# Mutating a minibinder against a Schistosoma Vps16_C domain protein

The starting design was a helical minibinder directed at a Vps16_C domain-containing protein from Schistosoma.

Target sequence: MYRACLFTANIARKSLLSESSVNQPAEDNYLSVIKLVATNLLSNGKINDGIGLLCLIGLQVDACRYLESFDRWDRSVWLAKCTLSIEEHDKVMRRWASYLASSQVNRKDLAILIYVYLEDHSNVLKLLFNLKQYQLAARYLEACRELSLLNTTKETGKYFVFFVLINWDYYYSLSYRDFV

Starting binder: MKLFIAVELTAELFGLTGRDIDEAYDFIMDIFFDDGDDDDDEEREEIREIFDEYKESKKAAKK

Modelled complex:
């Protein structure tokens, strides 16, 4: 099936190049035909064939976007990890975290895990604060400080100051024990 | 390093939200591990044991 689609796409490409041998818009039309064929394959439930077609011709970024639109984030992330730059993989992961954290999906717990993977500590703390998990945020900050993982940012510093103030009883308890 | 931070956060956070810890394990496997890397089997088993211990601890706390 997908080989027939590849064959069809190659025929369309050759036909377009023959008709407009010196015309740059023919190359844009070729790419548009291939994307249309891939979209049709995806719409008919032939996900592997459609993605395979896009990958074969070097359109992996577009393939990731189509997989995301079909709610196949696991496949999109895997494809980006295997075939694209770290930067493009990072973009897919951030789109996935934003989708999970949205009020419609409301899976902030999963989004936090993605941000931990990305080492985006500001977004981890932001989501933990939104979930009112201040003790977890404090433990996360302490773990990050001990591992020297924190990059000092304006937002990270804000949460650290707030964390110290919230956990003052704990720190006061330690000081009182030493004082006594 | 970031892996074990994620494991600890997951166990506490999923426990607080009442969600299935097995779902969290699968999600971590998808994000943090490459397919077909046999060297990861020891880390995968260690993480499974950590989550199983958390599940047992929560059952004991309910009693």
């Amino acid at each position: 099936m997908y080989r027939a689609c590849l064959f069809t796409a190659n025929i369309a490409r050759k036909s377009l190049l023959s008709e407009s041998s010196v015309n740059q818009p023919a190359e844009d039309n070729y790419l548009s035909v291939i994307k249309l064929v891939a979209t049709n394959l995806l719409s008919n439930g032939k996900i592997n064939d459609g993605i395979g077609l896009l990958c074969l011709i070097g359109l992996q970024v577009d393939a990731c976007r189509y997989l995301e639109s079909f709610d196949r984030w696991d496949r999109s992330v895997w494809l980006a990890k295997c075939t694209l730059s770290i930067e493009e993989h990072d973009k897919v992961m951030r789109r996935w975290a934003s989708y999970l954290a949205s009020s419609q999906v409301n899976r902030k717990d999963l989004a936090i895990l993605i941000y931990v993977y990305l080492e985006d500590h500001s977004n981890v703390l932001k989501l933990l604060f939104n979930l009112k998990q201040y003790q977890l945020a404090a433990r996360y900050l302490e773990a990050c400080r001990e591992l020297s993982l924190l990059n000092t940012t304006k937002e990270t510093g804000k949460y650290f100051v707030f964390f110290v103030l919230i956990n003052w009883d704990y720190y006061y308890s330690l000081s009182y024990r030493d004082f006594v | 390093m970031k892996l074990f931070i994620a494991v600890e956060l997951t166990a506490e956070l999923f426990g607080l939200t009442g969600r299935d810890i097995d779902e969290a394990y699968d999600f971590i496997m998808d994000i943090f591990f490459d397919d077909g890397d046999d060297d990861d089997d020891e880390e995968r088993e260690e993480i499974r044991e950590i989550f199983d211990e958390y599940k047992e601890s929560k059952k004991a706390a309910k009693k």

The binder's first helix lay along the target's Leu136, Tyr140 and Leu147, and its second covered Trp96, Leu110 and Tyr117. Salt bridges joined the binder's Lys2, Glu12, Glu23 and Asp34 to the target's Glu119, Arg139, Arg107 and Lys81, respectively.

All structures and effects described here were computed, with no experimental measurement. Every mutation was made in the binder, and each variant was compared with the parent sequence, meaning the best design up to that point.

## Leu9Trp and Phe32Leu

Leu9 rested against the target's Leu136 and Tyr140, and Phe32 against its Tyr117. The variant ranked far worse and could not be placed reliably on the target. Tryptophan may have been too bulky, though the smaller residue at 32 could also have contributed.

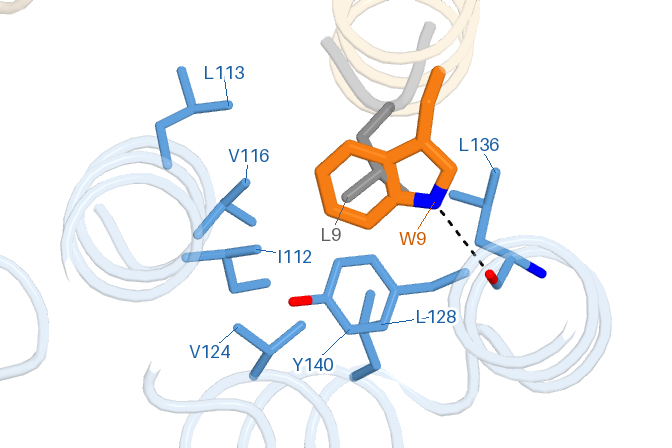
Leu9Trp near the target's Leu136 and Tyr140, with the old side chain gray, the new one orange and target residues blue. Here and below, any dashes link polar atoms that lie close in one sampled model; the description keeps to bonds found in a majority of the models.

## Met1Glu and Arg19Asp

Met1 touched the target's Leu147. Arg19 formed a salt bridge with the target's Asp109 but also lay against the like-charged Arg107. The pair underperformed badly in silico, leaving no trustworthy binding pose. Aspartate may have traded one repulsion for another, now with Asp109.

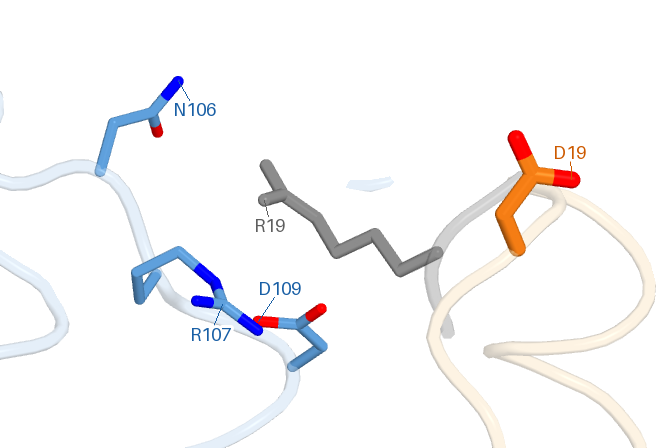
Arg19Asp, overlaid on the parent's pose, beside the target's Arg107 and Asp109.

## Lys2Thr, Thr10Met and Phe32Leu

Lys2 made a salt bridge to the target's Glu119 and a hydrogen bond to its Tyr117 backbone. Thr10 touched the target's Leu113, and Phe32 its Tyr117. These mutations were expected to reduce affinity sharply, and no dependable complex emerged. Threonine, short and neutral, could not replace the salt bridge, although Phe32Leu was also a suspect for a second time.

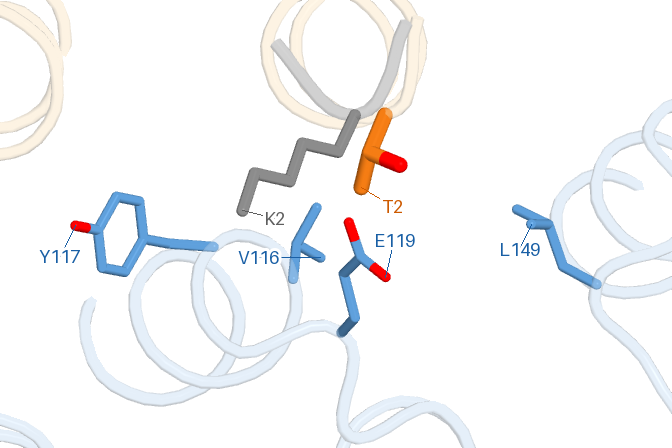
Lys2Thr near the target's Tyr117 and Glu119.

## Leu16Asn and Arg19Leu

Leu16 only grazed the target's Gln133 and Leu136, while Arg19 sat between the opposite charges of its Arg107 and Asp109. This variant ranked far better and became the parent sequence.

Asn16 hydrogen-bonded to the target's Gln133 and Leu19 leaned on its Asp109, while the binder's Phe14 lost its contacts. Pairing two amides and removing the repulsion between arginines probably outweighed the lost salt bridge, though their shares could not be separated.

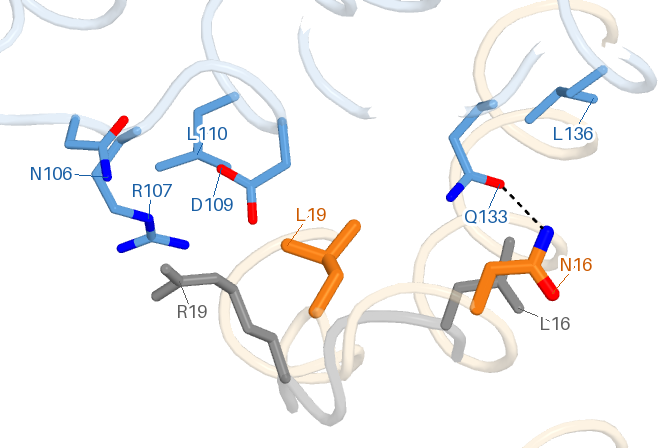
Arg19Leu and Leu16Asn with the target's Arg107, Asp109 and Gln133.

## Lys2Ile, Ala6Gly, Leu9Phe and Asn16Leu

Lys2 held the target's Tyr117 and Glu119, Ala6 brushed Leu113 and Val116, Leu9 met Leu136 and Tyr140, and Asn16 bonded to Gln133. The combination ranked far below the parent sequence, with no credible pose. Lost polar bonds, a helix-weakening glycine and a bulkier residue at 9 were all plausible causes.

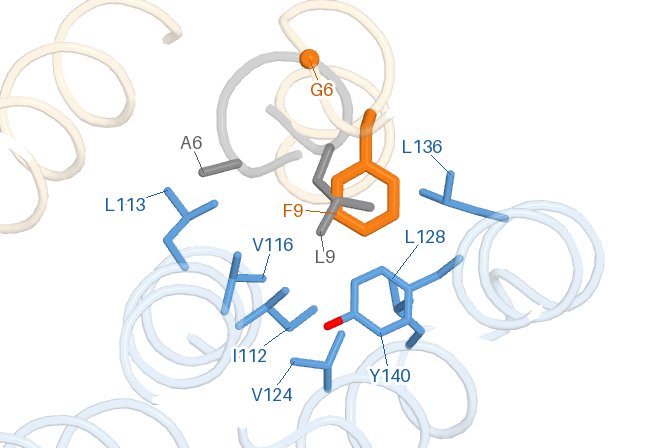
Leu9Phe and Ala6Gly, overlaid on the parent's pose, near the target's Leu113, Val116, Leu136 and Tyr140.

## Asp30Leu and Ser57Leu

Neither Asp30, in the second helix, nor Ser57, in the third, had a lasting contact with the target. The ranking was essentially unchanged, so the parent sequence stayed. Leu30 reached the target's Asp74 and Trp96, and the binder's backbone at 30, 31 and 33 hydrogen-bonded to its Lys81. Leu57 made no steady contact. Why the added contacts brought no gain was unclear.

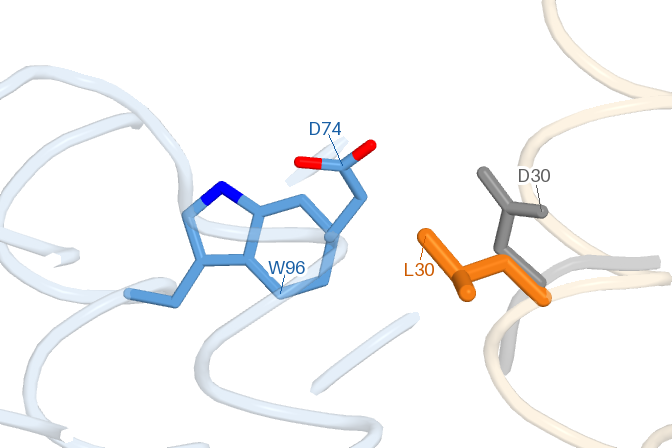
Asp30Leu beside the target's Asp74 and Trp96.

## Glu12Asp and Glu23Tyr

Glu12 touched the target's Leu136 and paired with its Arg139, and Glu23 paired with its Arg107. A large reduction in affinity was predicted. Asp12 kept its partners, but Tyr23 exchanged the salt bridge for contact with the target's Leu110, and the binder's Met1 and Leu19 came away. The bulky ring may have shifted the fit, and aspartate also suits a helix less well than glutamate.

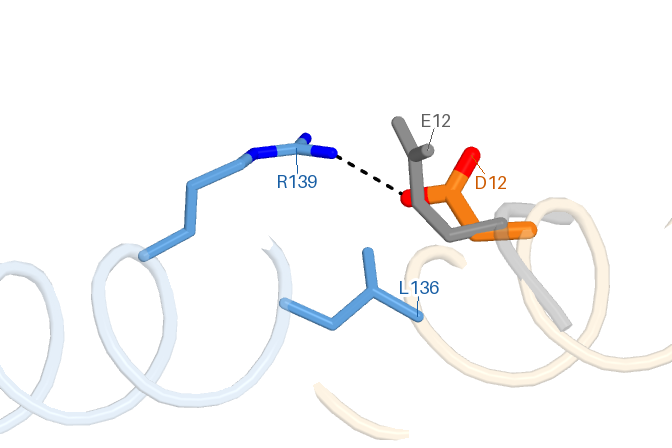
Glu12Asp with the target's Leu136 and Arg139.

## Leu13Met, Glu23Leu and Phe32Tyr

Leu13 lay against the target's Asp109 and Leu136, Glu23 paired with Arg107, and Phe32 touched Tyr117. The variant underperformed in silico. Tyr32 added hydrogen bonds to the target's backbone, but Met13 lost Leu136, Leu23 hardly reached the target, and the binder's Asp30 approached the like-charged Asp74. These costs apparently exceeded the gain.

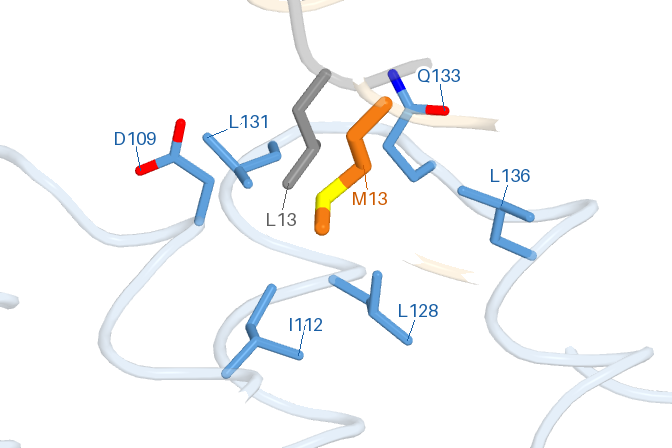
Leu13Met near the target's Asp109 and Leu136.

## Ala11Gly, Phe27Leu, Asp30Leu and Asp35Pro

Phe27 covered the target's Trp96, Leu100, Leu110, Leu113 and Ile114, whereas Ala11, Asp30 and Asp35 had no stable partners. Together the mutations were expected to enhance affinity, and all were carried forward.

Leu27 retained that patch except for Leu100. Leu30 met the target's Asp74, Val77 and Trp96, and Pro35 settled against its Trp78, Lys81 and Cys82. Gly11 made no steady contact. Replacing aspartates with nonpolar residues probably extended the buried surface. Since Asp30Leu had brought no gain alongside Ser57Leu, any benefit from it may have depended on its new neighbors.

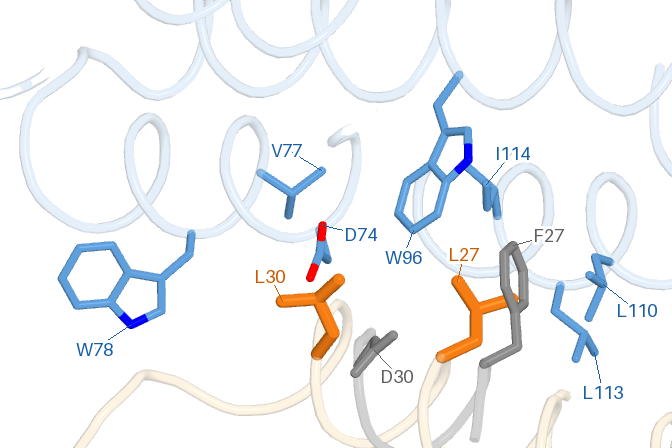
Phe27Leu and Asp30Leu with the target's Asp74, Val77, Trp96, Leu110 and Leu113.

## Glu8Lys and Leu13Ile

In the new parent sequence, Glu8 touched the target's Leu165, and Leu13 its Ile112 and Leu136. The pair ranked worse. Lys8 found no partner and Ile13 made only glancing contact, suggesting that isoleucine, branched close to the backbone, filled the site less well.

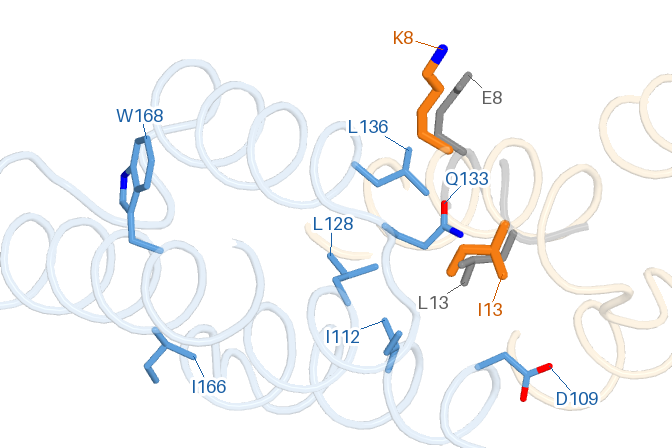
Leu13Ile and Glu8Lys with the target's Ile112, Leu136 and Ile166.

## Met1Ser, Gly15Leu and Glu46Arg

Met1 touched the target's Leu147 and Val161, while Gly15 and Glu46 had no persistent contacts. The variant outperformed the parent sequence in silico and replaced it.

None of the new residues engaged the target steadily, and the binder's Leu13 and Asn16 lost some packing, so contacts did not explain the gain. Leucine may have stabilized the first helix, or arginine eased repulsion within this very acidic binder.

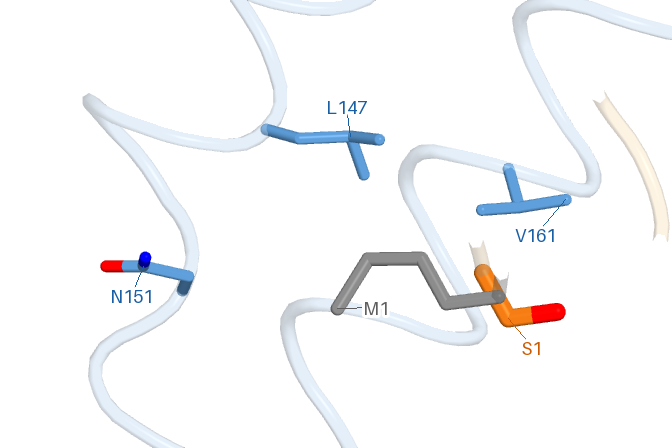
Met1Ser near the target's Leu147 and Val161.

## Ser1Ala, Lys2Glu, Glu23Gln and Phe33Met

Ser1 was free, Lys2 and Glu23 paired with the target's Glu119 and Arg107, and the Phe33 backbone bonded to its Lys81. Affinity was predicted to fall. Ala1 touched the target's Leu147, Gln23 hydrogen-bonded to Arg107, and Met33 kept the backbone bond. Glu2, however, lost the hydrogen bond to Tyr117 and faced Glu119 with the same charge, the likeliest cause.

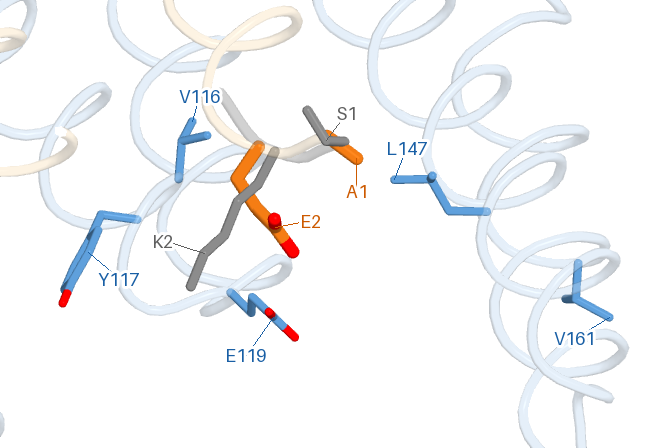
Lys2Glu and Ser1Ala with the target's Tyr117, Glu119 and Leu147.

## Glu8Asp, Thr17Ser and Ile21Leu

Thr17 touched the target's Gln133, while Glu8 and Ile21 now had no steady partners. This variant ranked level with the parent sequence and was not adopted. Asp8 gained a salt bridge to the target's Arg139, but Ser17 loosened from Gln133 and the binder's Leu27 lost Ile114. Gains and losses may have canceled.

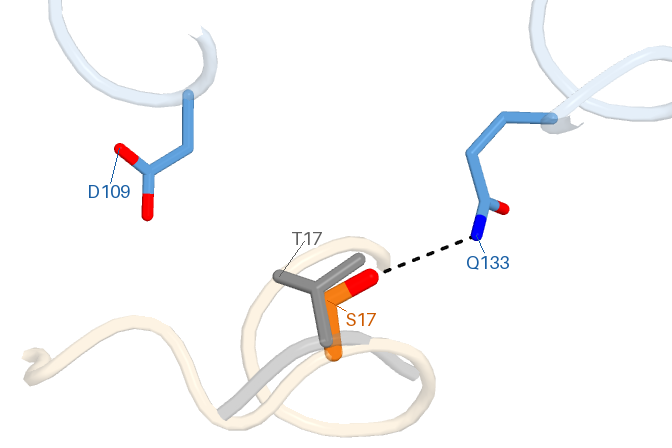
Thr17Ser near the target's Asp109 and Gln133.

## Leu13Phe and Leu30Met

Leu13 touched the target's Leu136. Leu30 lay among its Asp74, Val77, Trp78 and Trp96, with a backbone bond to Lys81. The result was a worse ranking.

Phe13 reached further, including to the target's Ile112, Leu128 and Leu131, but the binder's Leu9 lost Tyr140, and Asn16 and Thr17 lost Gln133. Met30 kept only Asp74 and Trp96. The larger ring may have gained its contacts by displacing its neighbors.

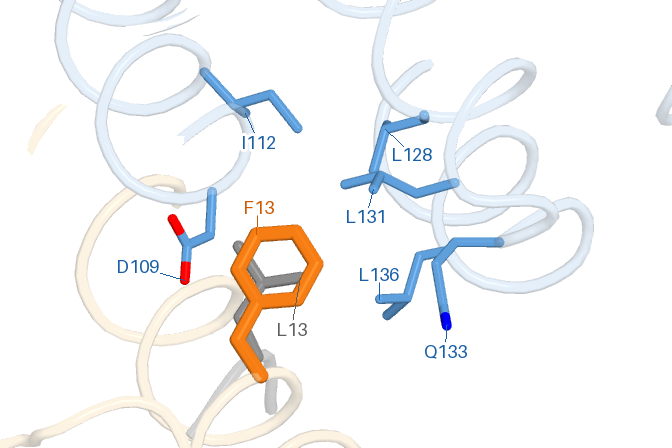
Leu13Phe among the target's Ile112, Leu128, Leu131 and Leu136.

## Glu8Leu, Glu12Val and Ile31Phe

Glu8 was unengaged, Glu12 paired with the target's Arg139, and Ile31 touched its Met93 and Ile114. The variant underperformed by a wide margin in silico. Leu8 stayed free and Val12 lost the salt bridge. Phe31 spread onto the target's Trp96, Leu113 and Tyr117, while the binder's Leu27 lost Leu113 and Ile114. Crowding was a possible cause, as was valine's poor fit to helices.

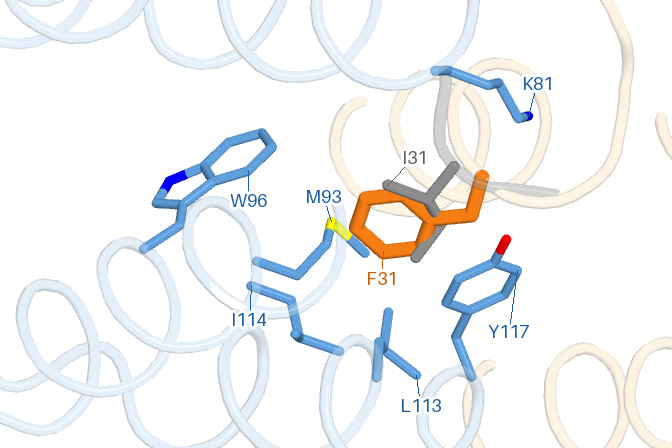
Ile31Phe among the target's Met93, Trp96, Ile114 and Tyr117.

## Glu23Leu and Pro35Leu

Glu23 paired with the target's Arg107 and touched Leu110, and Pro35 rested on Trp78, Lys81 and Cys82. Expected affinity was about the same, and the parent sequence was retained. Leu23 kept only Leu110, and Leu35 only Trp78. Neither the salt bridge nor the proline therefore appeared essential here.

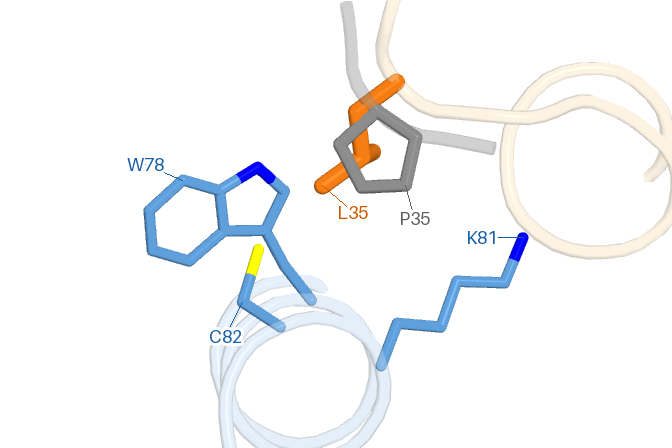
Pro35Leu near the target's Trp78, Lys81 and Cys82.

## Ile5Phe and Glu12Ala

Ile5 sat among the target's Val116, Tyr140, Ala143 and Leu147, and Glu12 touched Leu136 and paired with Arg139. The two mutations left the ranking much as it was and were not kept. Phe5 exchanged Val116 for Leu149, and Ala12 retained only Leu136. Either the salt bridge mattered little or the new ring compensated for its loss.

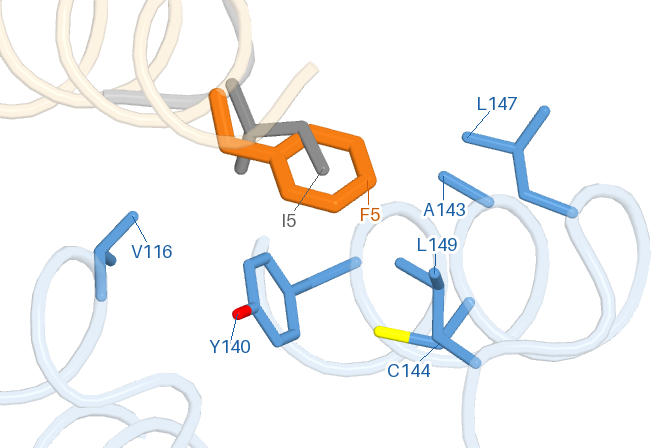
Ile5Phe among the target's Tyr140, Ala143, Leu147 and Leu149.

## Ala6Ile, Leu9Tyr, Glu23Arg and Phe33His

Ala6 skimmed the target's Leu113 and Val116, Leu9 met Leu136 and Tyr140, Glu23 paired with Arg107, and the Phe33 backbone bonded to Lys81. The variant ranked far worse.

Ile6 pressed on the target's Val116, His33 reached Trp78, and Tyr9 hydrogen-bonded to the backbone of Arg139 and Tyr140. However, the binder's Ile5 lost Tyr140, and Arg23 could not pair with Arg107. Extra bulk on the first helix and the charge reversal were both plausible causes.

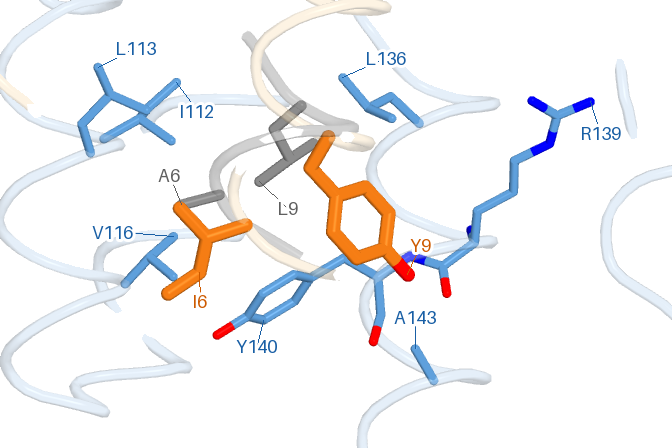
Leu9Tyr and Ala6Ile with the target's Val116, Leu136, Arg139 and Tyr140.

## The resulting design and what the target favors

The best design carried Met1Ser, Ala11Gly, Gly15Leu, Leu16Asn, Arg19Leu, Phe27Leu, Asp30Leu, Asp35Pro and Glu46Arg. It ranked far better than the start, with a confidently predicted interface.

Final binder: SKLFIAVELTGELFLNTGLDIDEAYDLIMLIFFDPGDDDDDEERERIREIFDEYKESKKAAKK

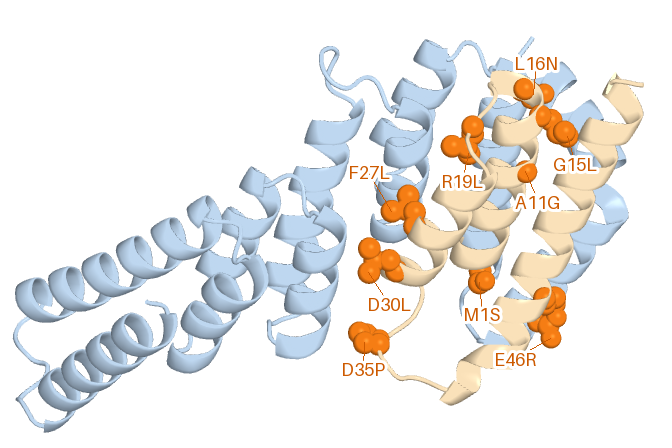
The final complex, with the target pale blue, the binder pale orange and side chains that differ from the start as orange spheres.

The predictions favored medium-sized aliphatic side chains at the center of the interface. The binder's Ile5, Leu9 and Leu13 covered the target's surface around Leu136, Tyr140 and Leu147, while Leu27, Leu30 and Ile31 covered the patch around Trp96 and Ile114. The binder's Phe32 rested on the target's Tyr117, and both variants with leucine there ranked far worse. A nonpolar residue at 35, proline or leucine, suited the target's Trp78.

Around this core, the predictions favored lysine at 2 for the target's Glu119, asparagine at 16 for its Gln133, and uncharged leucine at 19 near its Arg107 and Asp109. The target's Lys81 was held by the binder's backbone and Asp34. The glutamates at 12 and 23 formed salt bridges, yet each could be replaced at little cost in one combination.

The predictions argued against aromatic rings at 9, 13 and 31, and against placing like charges beside the target's Glu119, Arg107 or Asp109. Because mutations always came in groups, these preferences remain inferences. Added contacts alone were a poor guide, particularly when a larger side chain gained them at its neighbors' expense.